Biochemist: Which surface of the target, a pentatricopeptide repeat-containing protein from Pentapetalae, does this antibody Fv cover? These are the sequences.

Target: MSRADSHCTPHAAAYALLVHGFCRNGFVLEALKVLRAMVGADMAPAADSRTRVYRSLLREARIGEAKELDAALRCVGDGGEGFGKVVNLLDRMIGNWVK

Starting design: VH: EVQLVESGGGLIQPGGSLRLSCVVSGFILDHAVMSWIRQAPGKGLEWVSVIRTRGNTRYADSVKGRFTISRDSSQNTLYLQMNSLRAEDTAVYYCAREDDDGVAWGQGTLVTVSS VL: DIQMTQSPSPLSASVGDRVTITCQASQDFSNLLNWYQQKPGKAPKLLIHDATKLQAGVPSRFSGSGSGTDFTFTISSLQPEDIATYYCQQQGGGVLTFGGGTKVEIK

Co-folded model of the target and the binder:
């Protein structure tokens, strides 16, 4: 029984809760940062998390960014391809975020 | 609990102006994406205009330059200012709120543009 | 703008028939597609959102499917009260655009 309780690594569910909470409260930049951390750890976001971020970007009138990010996230898959492209995209979106 | 109530429709001559109002309750207007949608008699549904949470607006090509969407959150009211009205603007006009689980609609207000 | 092409229009069917209406989009919009029922003199009633999610209180004979640019609305067994015009509408392209509508009539 030793160390069964020793560590709790972040799970996709924990990241999803954070993304959904930030989206619900209108903190789109923070949601993008959580998404960036998730993808940087080689975790593909679930469809529900992608949809919530997409809607949040639409609310901010960032339609082009919403479409570009959604397309990139859907291409993240087996073999580790696409994670780097999404990380680069999120880094640009976060770095250029005004307001 | 969400309610959207349109008013201000009526009969107007071509070239005239009319302002539609949509009084809302059950949500914060500035936190919503709001649209006007219209339906000409016997025809399909046509999107007219949108105002987004930061105040960005867009218009259908058929009304661009003639119609203006605006809001006043202190009055919980969305507006559509319609200028240079034409016969083809005759329609029931709906106020609509985009939501995570679809679109909520008012019951509509009729605008008739006729000589 | 995203153009929505809806078919068939019109549609005639018998009570009890399976009815299928399709909606094709000119562009992808993250599956944010809604289906409405509209009866004469009434505002459109939302039946399905996000392509497949049934609104509360809507009978289970109504369903939606599809993804990308191709979507399908189905009435599994047509009832007399289902006489209406049905519209698809996308919510993900930045503005709302509608299909042309499908008037469903009883033979």
């Amino acid at each position: 029984m030793s160390r069964a309780d020793s560590h709790c690594t972040p799970h996709a569910a924990a990241y999803a809760l954070l993304v959904h909470g930030f989206c619900r409260n209108g903190f789109v930049l923070e949601a993008l940062k959580v998404l960036r951390a998730m993808v940087g750890a080689d975790m593909a976001p679930a469809a529900d998390s992608r949809t919530r971020v997409y809607r949040s970007l639409l609310r901010e009138a960032r339609i082009g960014e919403a479409k570009e990010l959604d397309a990139a996230l859907r291409c993240v898959g087996d073999g580790g391809e696409g994670f780097g492209k999404v990380v680069n995209l999120l880094d640009r979106m976060i770095g250029n975020w005004v307001k | 609990e969400v309610q959207l109530v349109e008013s201000g429709g009526g009969l107007i001559q071509p070239g005239g102006s009319l302002r539609l109002s949509c009084v809302v309750s059950g949500f914060i207007l500035d936190h919503a994406v709001m649209s006007w949608i219209r339906q000409a008699p016997g025809k399909g549904l046509e999107w007219v205009s949108v105002i987004r949470t930061r105040g960005n607006t867009r218009y259908a090509d058929s009304v661009k330059g003639r119609f203006t969407i605006s809001r006043d959150s202190s009055q919980n009211t969305l507006y559509l200012q319609m200028n240079s009205l034409r016969a083809e603007d005759t329609a029931v006009y709906y106020c609509a709120r985009e939501d995570d689980d679809g679109v909520a609609w008012g019951q509509g207000t009729l605008v008739t543009v006729s000589s | 703008d995203i153009q929505m092409t809806q078919s068939p229009s019109p549609l005639s069917a018998s009570v009890g028939d399976r009815v299928t209406i399709t909606c094709q989009a000119s562009q992808d919009f993250s599956n944010l597609l809604n289906w409405y029922q509209q009866k004469p003199g009434k505002a459109p009633k939302l039946l399905i959102h996000d392509a497949t999610k049934l609104q509360a209180g809507v009978p289970s004979r109504f369903s939606g499917s599809g993804s990308g640019t191709d979507f399908t609305f189905t009435i599994s067994s047509l009832q007399p009260e289902d006489i209406a015009t049905y519209y698809c509408q996308q919510q993900g392209g930045g503005v709302l655009t509608f299909g042309g509508g499908t008037k469903v009539e009883i033979k």

Structural biologist: Mainly a helix bearing Y54, R55, L58, R59 and E60, and the loop just after it. Numbering is sequential along each chain; binder residues carry VH or VL, and the rest are the target's. Every structure and outcome here is computed, not measured.

Biochemist: Does VH R52K leave predicted binding unchanged?

Structural biologist: Yes, essentially. In CDR-H2, lysine keeps the arginine's hydrogen bond to the L58 backbone and gives up packing against A61, apparently at little cost. The starting design stays.

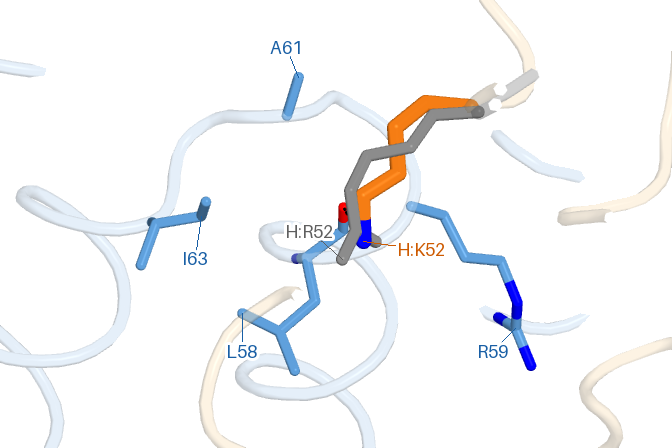
VH R52K near target L58, R59, A61 and I63, with the old side chain gray, the new one orange and target residues blue. Dashes in these pictures mark polar contacts in a single prediction; the description keeps to bonds found in a majority of the models.

Biochemist: What is the expected effect of VH D99E?

Structural biologist: Next to none. This CDR-H3 residue hydrogen-bonds to R55 through its own backbone, which glutamate does equally well.

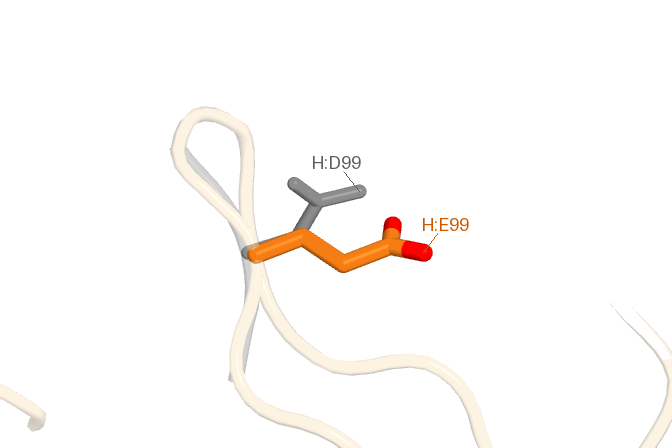
VH D99E, with no target residue near enough to draw.

Biochemist: Does VL G93Q leave predicted affinity intact?

Structural biologist: It actually increases, making this the best design so far. In CDR-L3, glycine grazes I63 and K67, and glutamine only I63, so direct contact explains little. The pose shifts, however: VH H31 meets F27, and VH R52 moves its hydrogen bond from the L58 backbone to that of R59 and packs against E60. VH T53 loses its bond to R59, and VH R54 its salt bridge with E60. The new seating may account for the gain.

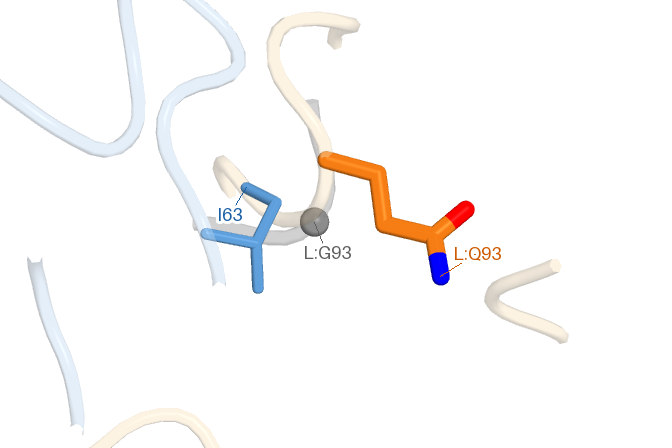
VL G93Q beside target I63, with the old binder laid onto the new pose.

Biochemist: Is VH V33L predicted to gain affinity?

Structural biologist: No, it is about level, so valine stays. Both residues pack against R59 from CDR-H1. VH T53 regains hydrogen bonding to R59 while VH H31 leaves F27, which looks like an even trade.

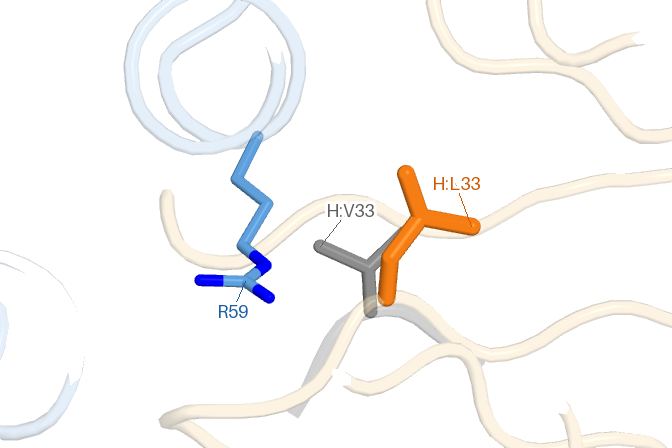
VH V33L beside target R59, with the old binder laid onto the new pose.

Biochemist: Does VH D100V make a better or a worse binder?

Structural biologist: A far worse one, by prediction. This CDR-H3 aspartate forms salt bridges with the target's R52 and R59, and its backbone bonds to R55. Valine merely rests against R24, probably leaving those arginines without a countercharge.

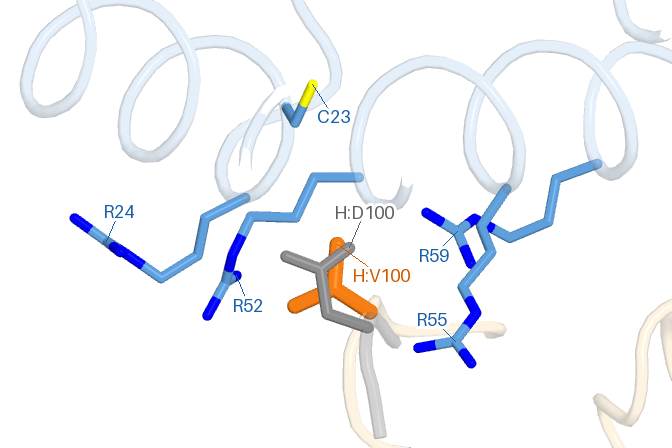
VH D100V among target R24, R52, R55 and R59.

Biochemist: Should VH H31Y improve binding, or be a liability?

Structural biologist: It's a predicted liability. Histidine in CDR-H1 lies against both G26 and F27, whereas tyrosine keeps only F27. The larger ring may fit this loop less closely.

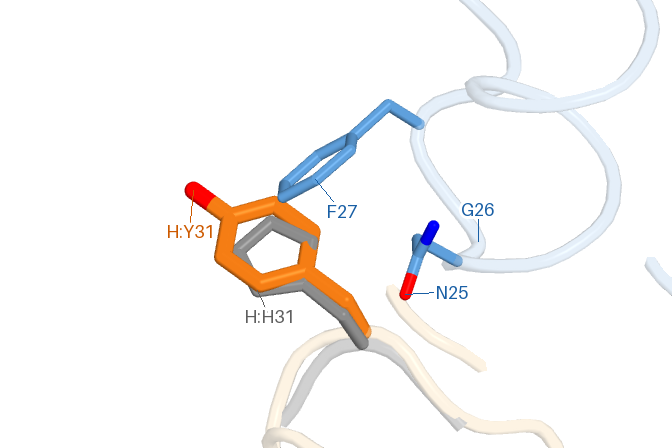
VH H31Y beside target N25, G26 and F27.

Biochemist: Does VH R54W/VL D50Q leave binding unchanged?

Structural biologist: No, predicted binding goes up, and the pair joins VL G93Q in the best design so far. The CDR-H2 arginine packs on W97 but sits near the like-charged R62. Tryptophan removes that repulsion, spreads over E60, R62, W97 and V98, and hydrogen-bonds to the E60 backbone. In CDR-L2, glutamine replaces a salt bridge to R55 with a hydrogen bond. The tryptophan's broad contact is a plausible cause, but neither change is tested alone.

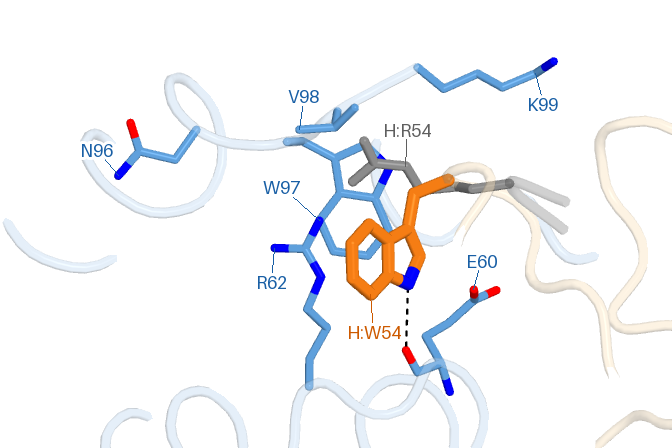
VH R54W among target E60, R62, W97, V98 and K99.

Biochemist: What effect is expected from VL N31D?

Structural biologist: Hardly any. The CDR-L1 asparagine only brushes R55, and aspartate makes a salt bridge to it. But neighboring VL S30 loses its contacts with Y54 and R55, perhaps cancelling the benefit. Asparagine stays.

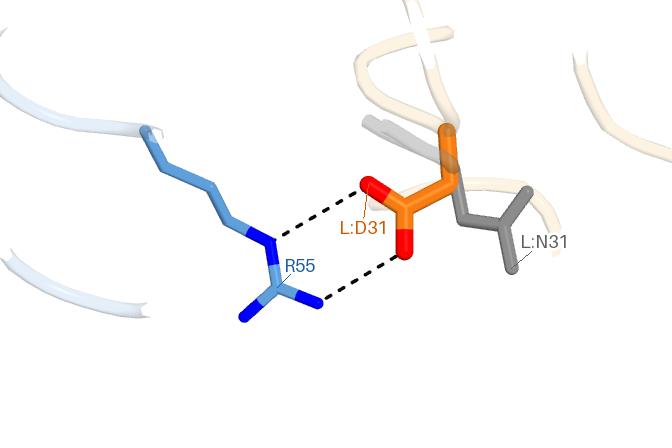
VL N31D beside target R55.

Biochemist: Does affinity survive VH V33W/VL Q91Y intact?

Structural biologist: No, predicted affinity drops sharply. Tryptophan keeps valine's packing on R59 and adds a bond to its backbone, while the CDR-L3 tyrosine loses even glutamine's faint touch on R59. VH T53 and VH W54 each lose a hydrogen bond to E60, so added bulk may unseat CDR-H2, though either change could be responsible.

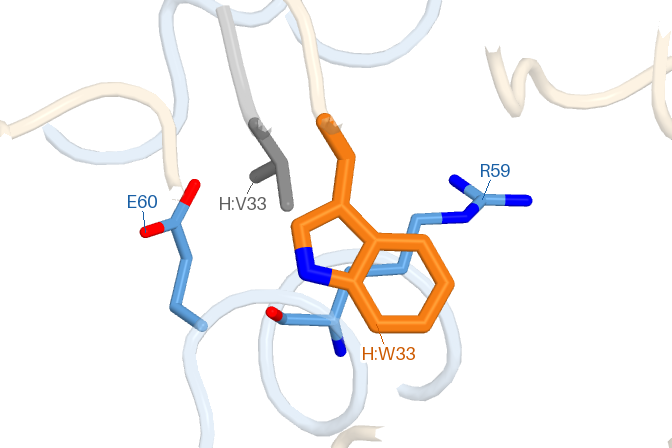
VH V33W beside target R59 and E60.

Biochemist: Is VL G94L a gain-of-affinity change?

Structural biologist: No, it greatly reduces predicted affinity, and the binder has no reliable placement. This CDR-L3 glycine just skims L58 and A61. There may be no room for a side chain, or the loop may need glycine's flexibility.

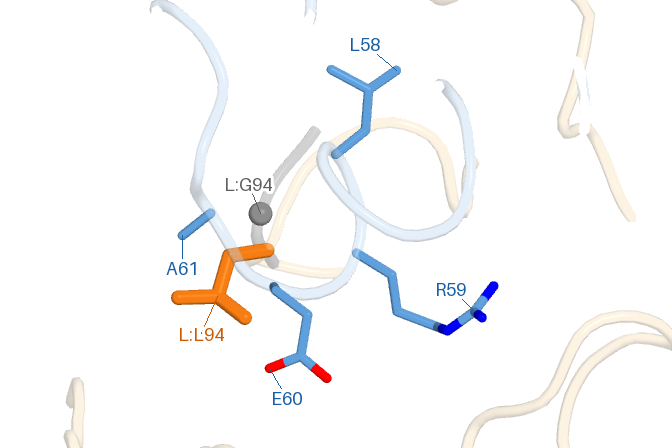
VL G94L near target L58, R59, E60 and A61, laid onto the earlier design's pose.

Biochemist: Better or worse with VH V33Y/T53I?

Structural biologist: Much worse in the prediction, with the binding mode left uncertain. Valine packs on R59, and the CDR-H2 threonine holds E60 through both backbone and side chain. Isoleucine lacks that hydroxyl and tyrosine adds bulk, but I can't separate their effects.

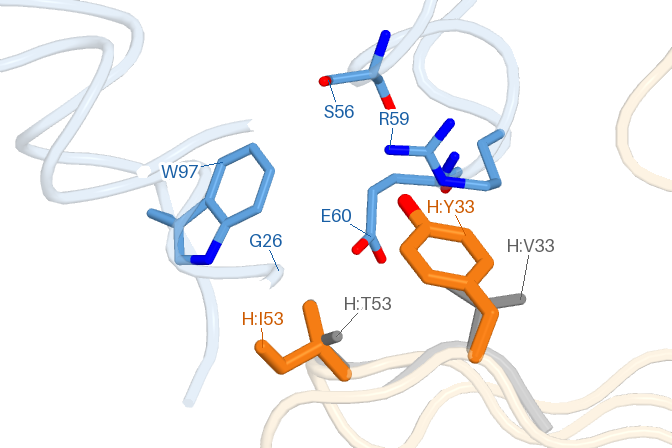
VH V33Y/T53I near target G26, S56, R59, E60 and W97, laid onto the earlier design's pose.

Biochemist: Is VH T53H/VL S30V an improvement or a liability?

Structural biologist: A large predicted liability. Histidine retains only the threonine's backbone bond to E60, and VH W54 loses its own bond there. In CDR-L1, valine still packs on Y54 but lacks the serine's backbone bond to R55. Either loss could matter.

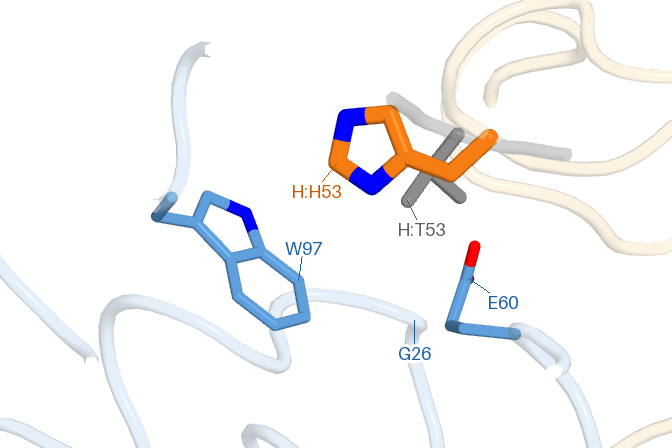
VH T53H near target G26, E60 and W97.

Biochemist: Is binding unchanged by VH D101S?

Structural biologist: Yes, computed binding is about the same. This CDR-H3 aspartate pairs with R24, while serine makes no lasting contact, so that salt bridge seems dispensable.

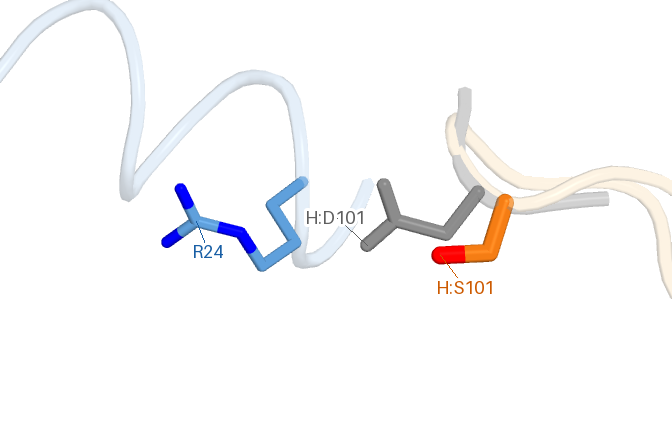
VH D101S beside target R24.

Biochemist: What should I expect from VH R52N?

Structural biologist: Little effect on predicted binding. The arginine now packs against E60 and A61, and asparagine offers a hydrogen bond to the E60 backbone instead. Positive charge appears unnecessary here. The best design so far stands.

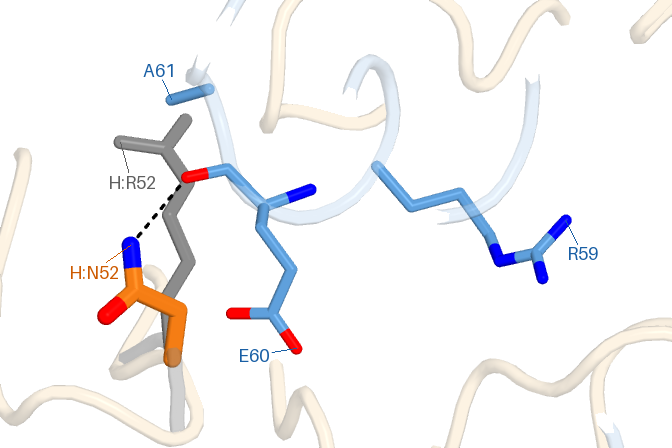
VH R52N beside target R59, E60 and A61.

Biochemist: Does VH H31F/D100H leave affinity intact?

Structural biologist: No, predicted affinity drops. Phenylalanine packs on F27 as histidine does. At VH 100, histidine touches R24 and hydrogen-bonds to the target's R52, but the salt bridge to R59 is gone. Single changes at both positions also fare poorly, so both may contribute.

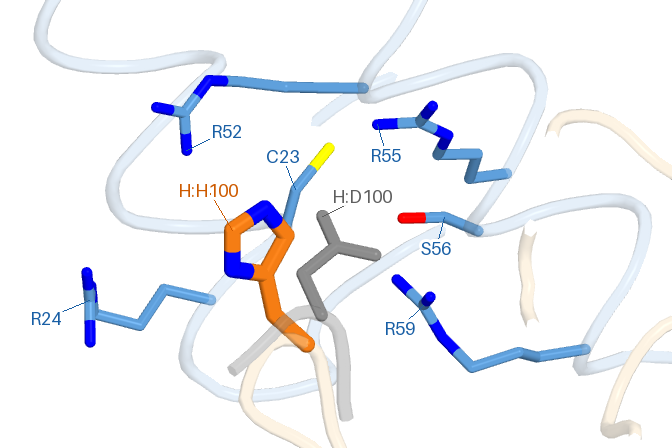
VH D100H among target R24, R52, R55 and R59.

Biochemist: Does VH D100G gain affinity?

Structural biologist: No, predicted affinity falls steeply, and no dependable pose emerges. Glycine removes the carboxylate that pairs with R59. Together with valine and histidine, this suggests the site needs negative charge.

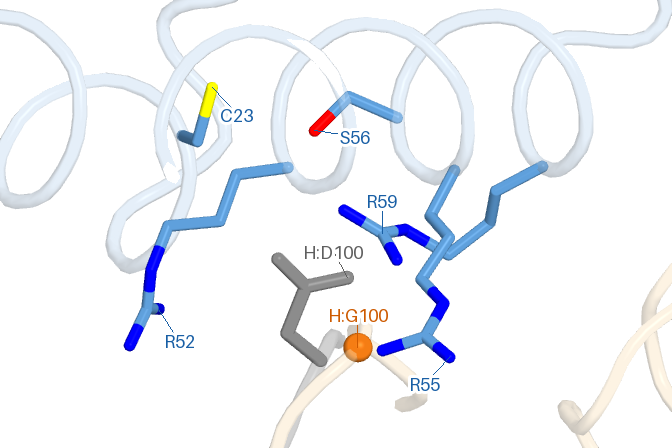
VH D100G near target R52, R55 and R59, laid onto the earlier design's pose.

Biochemist: Does VH R52F give a better or a worse binder?

Structural biologist: A better one by prediction, and it becomes the best design so far. Phenylalanine covers E60 and A61, as arginine does, and VL F29 regains contact with L58. Since lysine and asparagine make no difference, simply removing arginine seems insufficient; a rigid, flat ring may pack better.

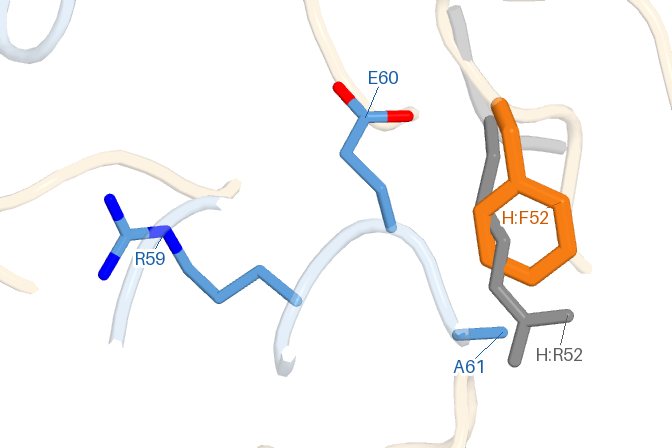
VH R52F beside target R59, E60 and A61.

Biochemist: Does VH F52W help binding or hurt it?

Structural biologist: It is predicted to hurt badly, leaving the complex without a trustworthy arrangement. The space that phenylalanine fills against E60 and A61 is probably too tight for tryptophan.

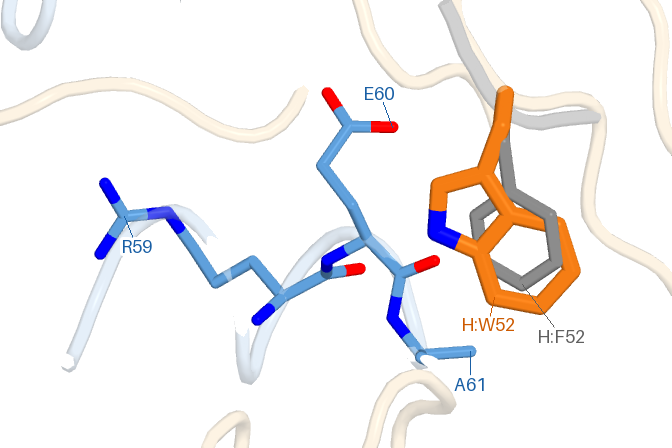
VH F52W near target R59, E60 and A61, laid onto the earlier design's pose.

Biochemist: Which design is best overall?

Structural biologist: The one with VH R52F/R54W and VL D50Q/G93Q. It is predicted to bind far better than the start, with a confidently modelled interface.

Final design: VH: EVQLVESGGGLIQPGGSLRLSCVVSGFILDHAVMSWIRQAPGKGLEWVSVIFTWGNTRYADSVKGRFTISRDSSQNTLYLQMNSLRAEDTAVYYCAREDDDGVAWGQGTLVTVSS VL: DIQMTQSPSPLSASVGDRVTITCQASQDFSNLLNWYQQKPGKAPKLLIHQATKLQAGVPSRFSGSGSGTDFTFTISSLQPEDIATYYCQQQGQGVLTFGGGTKVEIK

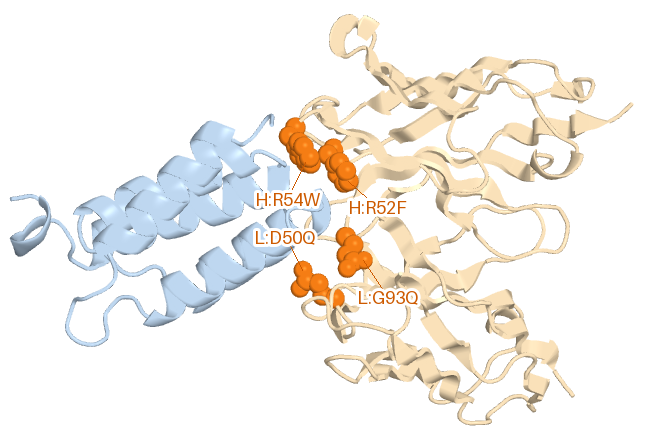
The final complex, with the target pale blue, the binder pale orange and side chains that differ from the start as orange spheres.

Biochemist: So what does this target want from a binder?

Structural biologist: The predictions favor an acid at VH 100, facing the target's R52 and R59, and close packing around E60, A61, R62 and W97. That means phenylalanine at VH 52 and, on evidence from paired changes, threonine at VH 53 and tryptophan at VH 54. Histidine at VH 31 suits G26 and F27, and VH 33 accepts valine or leucine. VL S30 and VL Q50 offer hydrogen bonds to R55, VL F29 and VL L32 cover L58, and glutamine at VL 93 seems to help indirectly.

The predictions argue against neutralizing VH D100, and against extra bulk at VL G94, VH H31, VH F52 and possibly VH V33. Salt bridges are not equally valuable: adding one to R55 or removing one from R24 leaves predicted binding about the same.